# Mutating a minibinder against HipB

The binder covers a surface of HipB made up of a short strand, the neighbouring helices and both ends of the chain. This target is an HTH-type transcriptional regulator and antitoxin from Deinococcus. All structures and binding effects here are computed, not measured.

Target: MTWSELEQLLREHAKKQPRGFQAALAKKLEVKPPMVAQALAGIKRIPPEWLGPMTELMGLKLVLQPKLDAPIALAEELERR

Starting binder, 91 residues: GEEEEEITLTYKDIVNISIEQARDEHGDEPGLKTAEDFLKNDEAVEFFKKFVKTLIKQIDKNPDSFEGDPDELKKNLKEALKEFEKLAKKQ

The two are predicted to dock like this:
């Protein structure tokens, strides 16, 4: 999954949220509301560090499948390049 | 019942997200062509570490938003972070 694909999923869920969601997210992230509005409207990319706060506020479940083979996964990426 | 939607992230996804983010900040032409280039780029390395640490904090803050045992998830993320730091330190 790319970040671009995840952005679109996050934006789709944000559209379902009740009134005031963007202000609540801006407060949670400690950023100005226009930054949130621009990111959700697709004018700017959603910063990936917003993933946790956004999914928490929207009630989405995160399924983390981190393998303890991080050096192997990184080596595979090197070999591919 | 309430419909619960899931977002699945693998370690590979987290690495690829970090590379994609670094490319966006430096454009397509920066030297982020390989994993070695990624490990040498301070901004990309710091993003990966921040992203993983943020996930750990969110597990602590709201474990019900995550599937699985929160202690095991945090342990796995902390171990992945330690291994990543060892690789970055060797560069």
């Amino acid at each position: 999954m790319t970040w671009s694909e995840l952005e679109q999923l996050l934006r789709e869920h944000a559209k379902k949220q009740p009134r005031g969601f963007q202000a609540a997210l801006a407060k949670k992230l400690e950023v100005k509301p226009p930054m949130v509005a621009q990111a959700l409207a697709g004018i700017k990319r959603i910063p990936p560090e917003w993933l946790g706060p956004m999914t928490e506020l929207m009630g989405l479940k995160l399924v983390l499948q981190p393998k303890l083979d991080a050096p192997i996964a990184l080596a595979e990426e090197l070999e591919r390049r | 019942g309430e419909e619960e939607e899931e977002i699945t992230l693998t370690y590979k996804d987290i690495v690829n997200i970090s590379i994609e983010q670094a490319r966006d900040e430096h454009g397509d032409e920066p030297g982020l062509k390989t994993a070695e280039d990624f490990l040498k780029n301070d901004e990309a390395v710091e993003f990966f570490k921040k992203f993983v640490k943020t996930l750990i904090k969110q597990i602590d803050k709201n474990p019900d938003s995550f599937e699985g045992d929160p202690d095991e998830l945090k342990k796995n993320l902390k171990e992945a972070l330690k291994e990543f730091e060892k690789l970055a330190k060797k560069q």

Each mutant is built on the baseline, the best design so far, and compared with it. Mutations are always in the binder, and target residues are marked as such.

## Ile7→Glu, Glu20→Gln, Thr34→Leu

Ile7, on the binder's strand, rests against target Leu6 and Leu62. Glu20, in helix 1, hydrogen-bonds to target Trp3 and Ser4 and pairs with Arg45. Loop residue Thr34 has no steady partner. Only predicted improvements fit the budget: does this mutant qualify?

Result: It doesn't; predicted binding goes down, and no reliable pose emerges. Placing a charge among leucines or removing a salt bridge could be responsible.

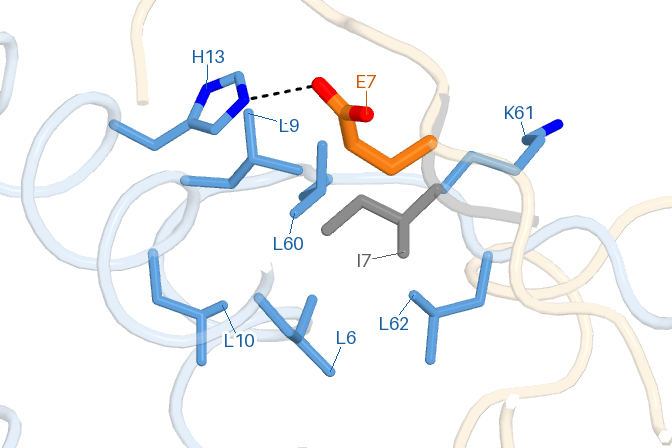
Ile7→Glu near target Leu6 and Leu62, with the old side chain gray, the new one orange and target residues blue. Each close-up shows one of several predicted models, with close polar atoms joined by dashes; the discussion ignores those that don't recur across predictions.

## Gln58→Phe, Asp64→Glu, Ser65→Asn, Glu79→Lys

Gln58, in helix 3, lies against target Gly52. The loop backbone at Asp64 and Ser65 bonds to target Lys61 and Leu62, while Glu79 makes no lasting contact. Gain, loss or no change?

Result: A predicted loss, with no convincing placement of the binder. Phenylalanine may crowd the target helix, though this remains a guess.

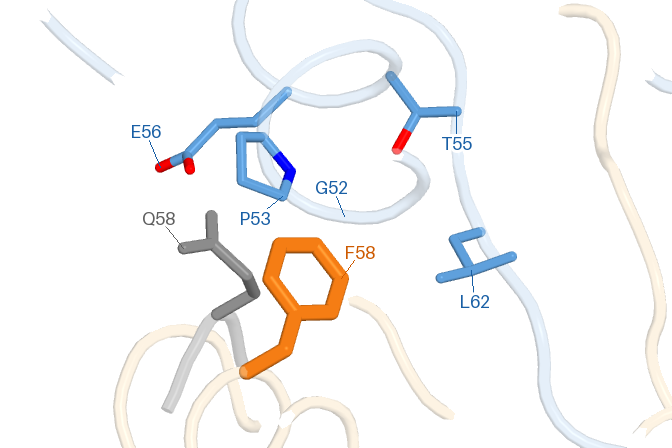
Gln58→Phe near target Gly52 and Glu56.

## Tyr11→Asp, Leu55→Met, Asp64→Tyr

Tyr11, in helix 1, touches target Ala70, Leu55 has no regular partner, and Asp64 bonds to target Lys61. True or false: this mutant binds less well than the baseline in the model.

Result: False; it is predicted to bind about as well. Asp11 bonds to the backbone of target Asp69 and Met55 reaches Leu51, but Tyr64 loses contact. These changes may cancel, and the baseline stays.

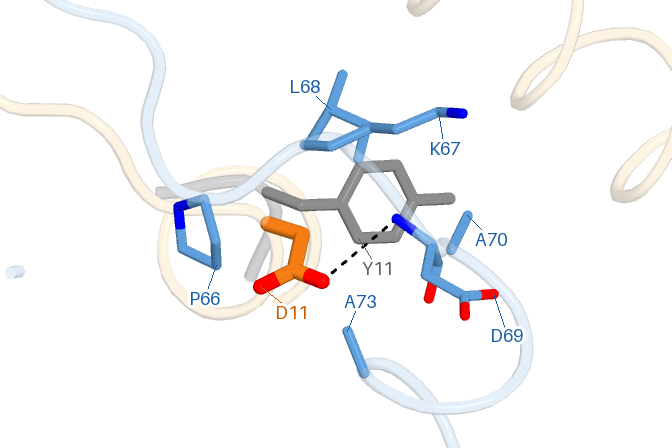
Tyr11→Asp near target Asp69 and Ala70.

## Leu9→Ile, Tyr11→Ala, Ile17→Met

Strand residue Leu9 touches target Leu51 and Leu64. In helix 1, Tyr11 meets target Ala70, and Ile17 meets Trp3 and Pro48. Would the mutant complex be more or less stable?

Result: More stable, by prediction, so this becomes the baseline. Ile9 keeps the backbone bonds to target Val63 and Gln65, Ala11 meets Leu68, and Met17 spans Thr2, Trp3 and Leu6. Binder Val15 also gains target Glu77. Together, the mutations may seat helix 1 better.

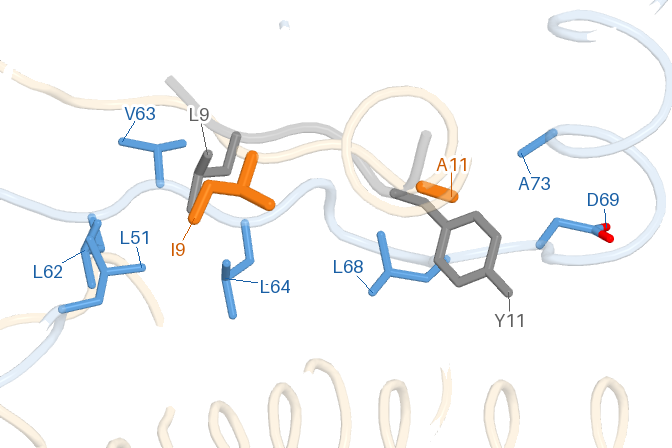
Leu9→Ile and Tyr11→Ala near target Leu51, Leu64 and Leu68.

## Asp13→Thr, Arg23→Asp, Leu55→Phe

Asp13 hydrogen-bonds to the backbone of target Met1, Arg23 sits near the like-charged target Arg81, and Leu55 grazes target Leu51 and Leu64. How does the mutant's expected affinity compare with the baseline's?

Result: It falls short in the model. Phe55 packs against target Leu51 and the charge repulsion goes, but Thr13 only brushes Met1. The lost hydrogen bond may outweigh those gains.

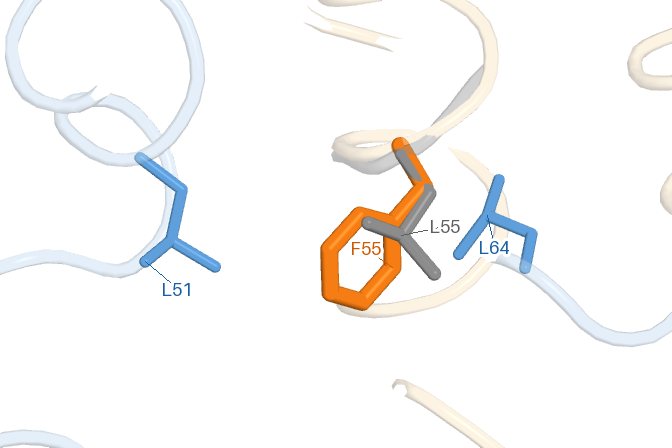
Leu55→Phe near target Leu51 and Leu64.

## Lys50→Arg, Asn62→Arg, Phe84→Ile

Lys50, in helix 3, has no steady contact. Loop residue Asn62 touches target Glu56, and Phe84, in helix 4, touches target Ala70. What would you expect these mutations to do to binding?

Result: Strengthen it, the prediction says, and all three are kept. Arg50 and Arg62 form salt bridges with target Glu49 and Glu56, while Ile84 grazes Leu74. Matching this acidic helix with long, positive side chains plausibly helps.

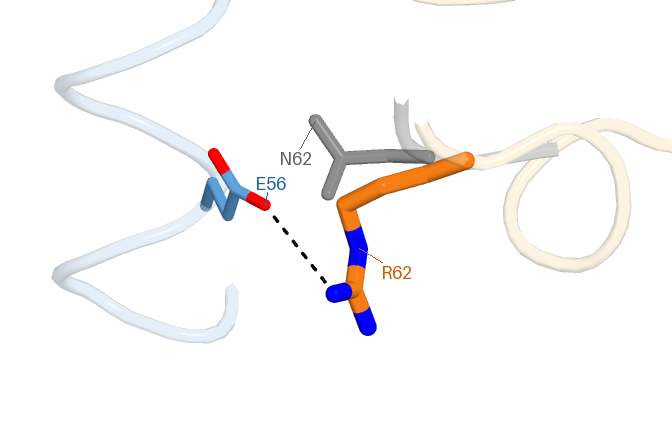
Asn62→Arg beside target Glu56, with the old binder laid onto the new pose.

## Glu20→Gln, Arg50→Pro, Leu73→Tyr

Glu20 bonds to target Trp3 and Ser4, Arg50 pairs with target Glu49, and Leu73, in helix 4, touches target Leu64. Does this mutant earn a place on a budget reserved for improvements?

Result: No; predicted binding drops sharply, leaving no dependable pose. Proline removes a salt bridge and may distort helix 3. Gln20 has appeared in two weaker mutants, but never alone.

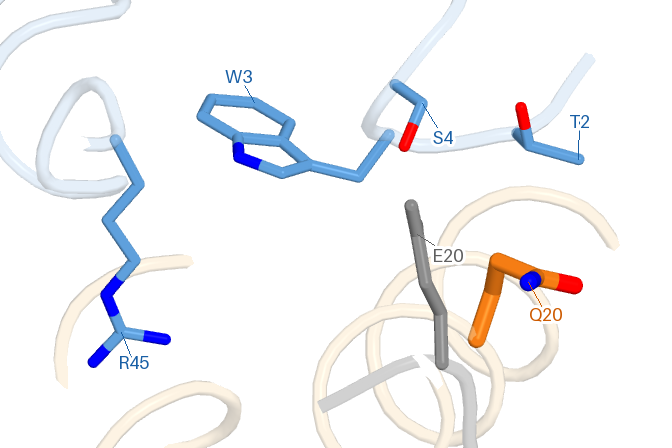
Glu20→Gln near target Trp3, Ser4 and Arg45.

## Glu5→Arg, Thr8→Ile, Phe47→Tyr

Loop residue Glu5 hydrogen-bonds to target His13, and strand residue Thr8 skims target Met1 and Val63. Phe47, in helix 3, lies against target Trp3 and Pro48. Is the forecast gain, loss or no change?

Result: A predicted loss. Arg5 gives up target His13, Ile8 meets Gln65, and Tyr47 keeps Pro48 but loses Trp3. A hydroxyl may suit that hydrophobic patch poorly.

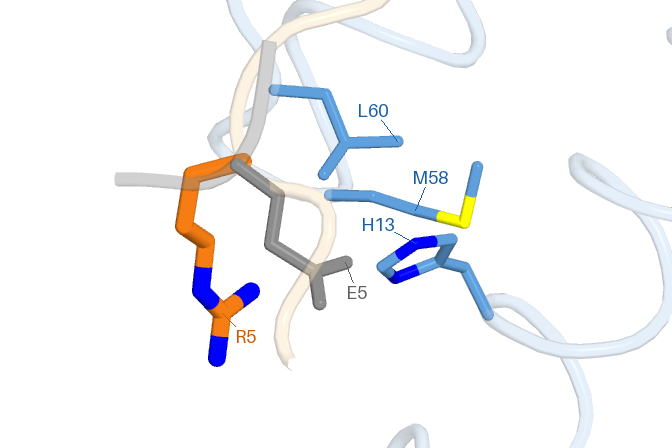
Glu5→Arg near target His13 and Leu60.

## Glu5→Asn, Glu36→Lys, Ser65→Leu, Asn76→Ser

Glu5 bonds to target His13, and Glu36, in helix 2, has no partner. Ser65 grazes target Lys61 and Leu62, and Asn76 bonds to the backbone of target Leu68. True or false: the mutant binds less well in the model.

Result: False; it is predicted to bind better and becomes the baseline. Leu65 touches target Glu56 and pairs backbones with Leu62, perhaps securing the binder's loop. Ser76 bonds to target Pro66, while Lys36 stays free. Asn5 loses target His13, so that bond seems dispensable.

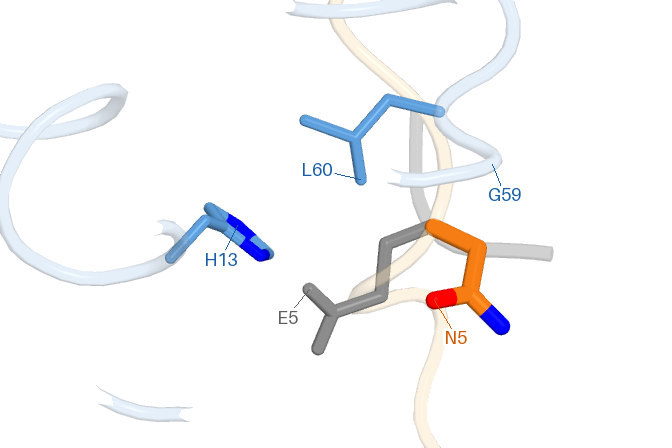
Glu5→Asn near target His13 and Leu60.

## Val15→Ile, Lys33→Met, Phe51→Ala

Val15 sits against target Leu74 and Glu77, and Lys33 brushes target Leu78. Phe51, in helix 3, contacts target Trp3 and Leu51. Does the modelled complex become more or less stable?

Result: Far less stable, as modelled. Ile15 adds target Arg81, which Met33 also grazes, but Ala51 only skims Pro48. Removing the ring probably leaves a hydrophobic gap.

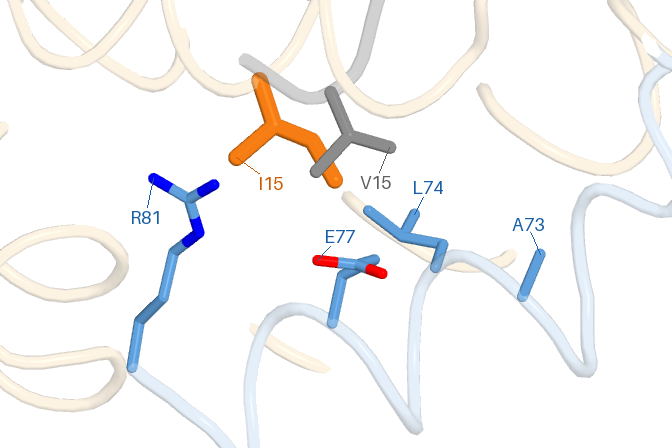
Val15→Ile near target Leu74, Glu77 and Arg81.

## Ala11→Leu, Lys12→His, Ile19→Met, Arg50→Met

Ala11 touches target Leu68, Lys12 lies near the like-charged target Arg80, and Ile19 meets target Arg81. Arg50 pairs with target Glu49. How does predicted affinity compare with the baseline's?

Result: It falls far short in the model. Leu11 still touches target Leu68, but His12 and Met19 have no steady partners. Met50 keeps the packing without the salt bridge, a likely contributor.

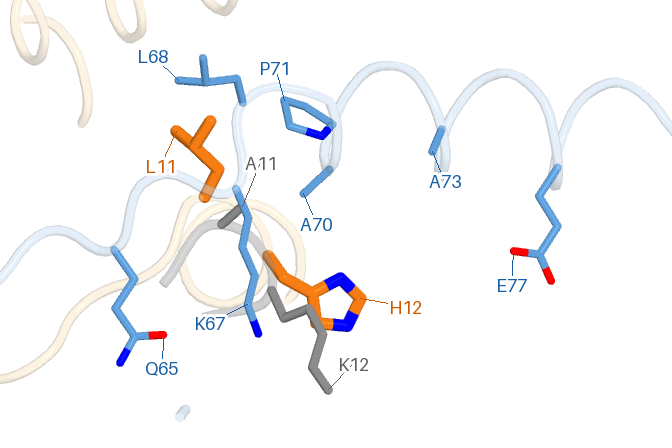
Ala11→Leu and Lys12→His near target Leu68, Ala73 and Glu77.

## Asp24→Glu, Asp64→Lys, Lys78→Glu

Neither the loop aspartates nor Lys78, in helix 4, steadily contact the target. What, if anything, should these mutations do to binding?

Result: They are predicted to weaken it. Glu24 gains a salt bridge to target Arg45, Lys64 grazes target Lys61, and Glu78 stays free. Binder Lys61 loses its bridge to target Glu56, but the contacts do not clearly explain the decline.

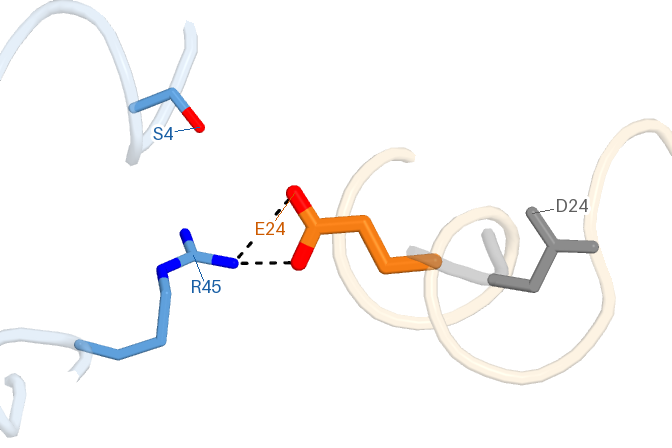
Asp24→Glu near target Ser4 and Arg45.

## Asp13→Phe, Phe38→Leu, Gln58→Leu, Arg62→Glu

Asp13 bonds to target Met1, Phe38 rests on target Leu74, and Gln58 and Arg62 both engage target Glu56. Does this mutant qualify as a predicted improvement?

Result: It doesn't; computed binding falls steeply, with no credible pose. The mutations remove polar links, and Glu62 probably repels target Glu56.

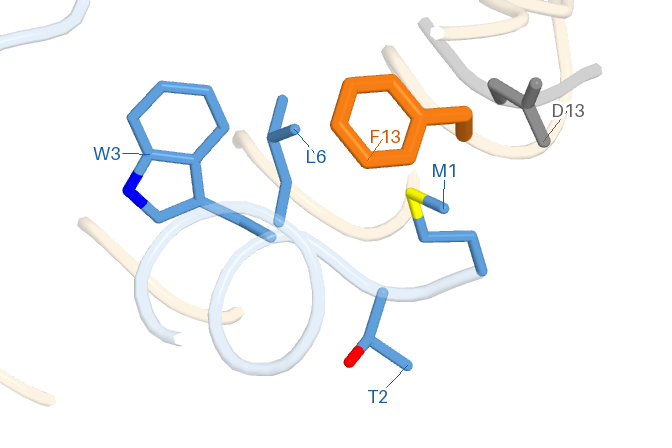
Asp13→Phe near target Met1 and Trp3.

## Ala11→Glu, Glu29→Tyr, Leu65→Ala

Ala11 meets target Leu68, Glu29 brushes target Arg81, and Leu65 engages target Glu56 and Leu62. Do you expect gain, loss or no change?

Result: A predicted loss. Glu11 keeps target Leu68, and Tyr29 loses contact. Ala65 drops the backbone pairing, and binder Arg62 loses its salt bridge, suggesting a loosened loop.

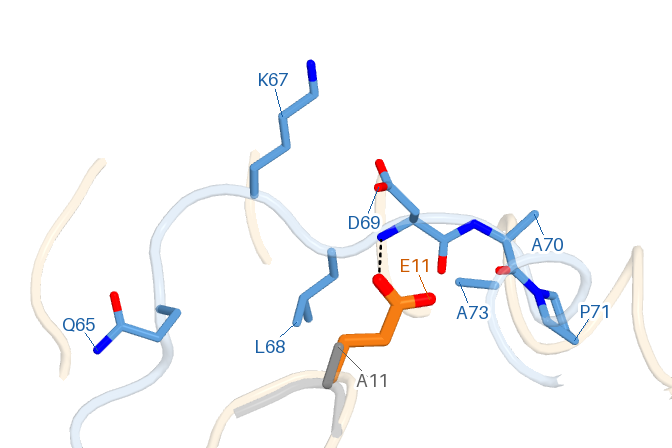
Ala11→Glu near target Leu68 and Asp69.

## Leu32→Phe, Leu39→Glu, Leu73→Lys

Leu32 and Leu39 lightly touch target Leu78 and Leu74, respectively, and Leu73 lies against target Pro66. True or false: modelled binding is weaker than the baseline's.

Result: True, it is predicted to bind less well. Phe32 and Glu39 lose contact, and Lys73 only skims target Leu64 through Pro66. Charges probably suit these largely nonpolar surfaces poorly.

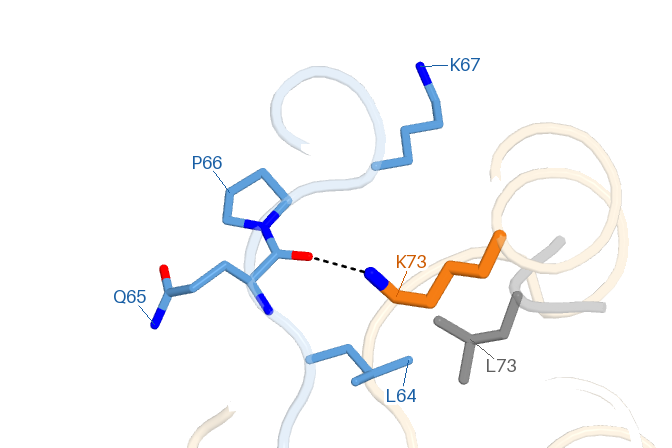
Leu73→Lys near target Leu64 and Pro66.

## Ala35→Lys, Phe66→Tyr, Leu73→Ile

Ala35 grazes target Leu74 and Leu78, loop residue Phe66 covers target Leu62 and Leu64, and Leu73 meets target Pro66. Would the complex gain or lose stability?

Result: It is predicted to lose stability. Lys35 touches target Leu78 and Tyr66 keeps both leucines, while Ile73 only brushes Pro66 and Leu68. Looser packing or polar groups beside leucines may explain it.

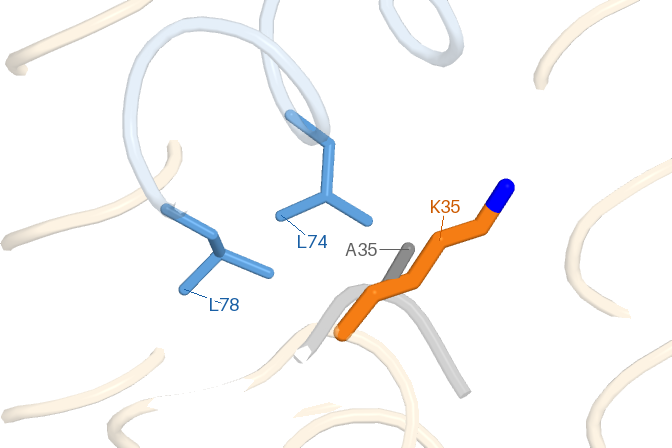
Ala35→Lys near target Leu74 and Leu78.

## What this target wants

The best design is the baseline reached with Glu5→Asn, Glu36→Lys, Ser65→Leu and Asn76→Ser. It carries both earlier sets of accepted mutations and is predicted, with a confident interface, to bind far better than the start.

Final binder: GEEENEITITAKDIVNMSIEQARDEHGDEPGLKTAKDFLKNDEAVEFFKRFVKTLIKQIDKRPDLFEGDPDELKKSLKEALKEIEKLAKKQ

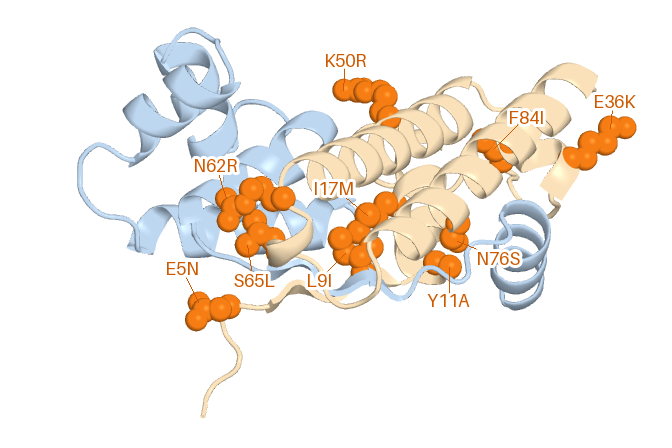
The final complex, with the target pale blue, the binder pale orange and side chains that differ from the start as orange spheres.

No mutation was tested alone, so individual roles are inferred. The predictions favor a binder strand, with hydrophobic Ile7 and Ile9, paired along target Lys61 to Gln65. They favor Met17, Phe47 and Phe51 around target Trp3, and Phe66 and Leu73 on target Leu62, Leu64 and Pro66. Small Ala11 appears to suit target Leu68.

Around this hydrophobic centre, they favor acidic Asp13 and Glu20 at the target's N-terminal end, and Arg50 and Arg62 opposite target Glu49 and Glu56, with Leu65 supporting the loop.

They disfavor charged or hydroxyl-bearing replacements in the hydrophobic patches, shrinking Phe51 or Leu65, proline within helix 3, and removing or reversing the positive charges that face the target's acidic helix.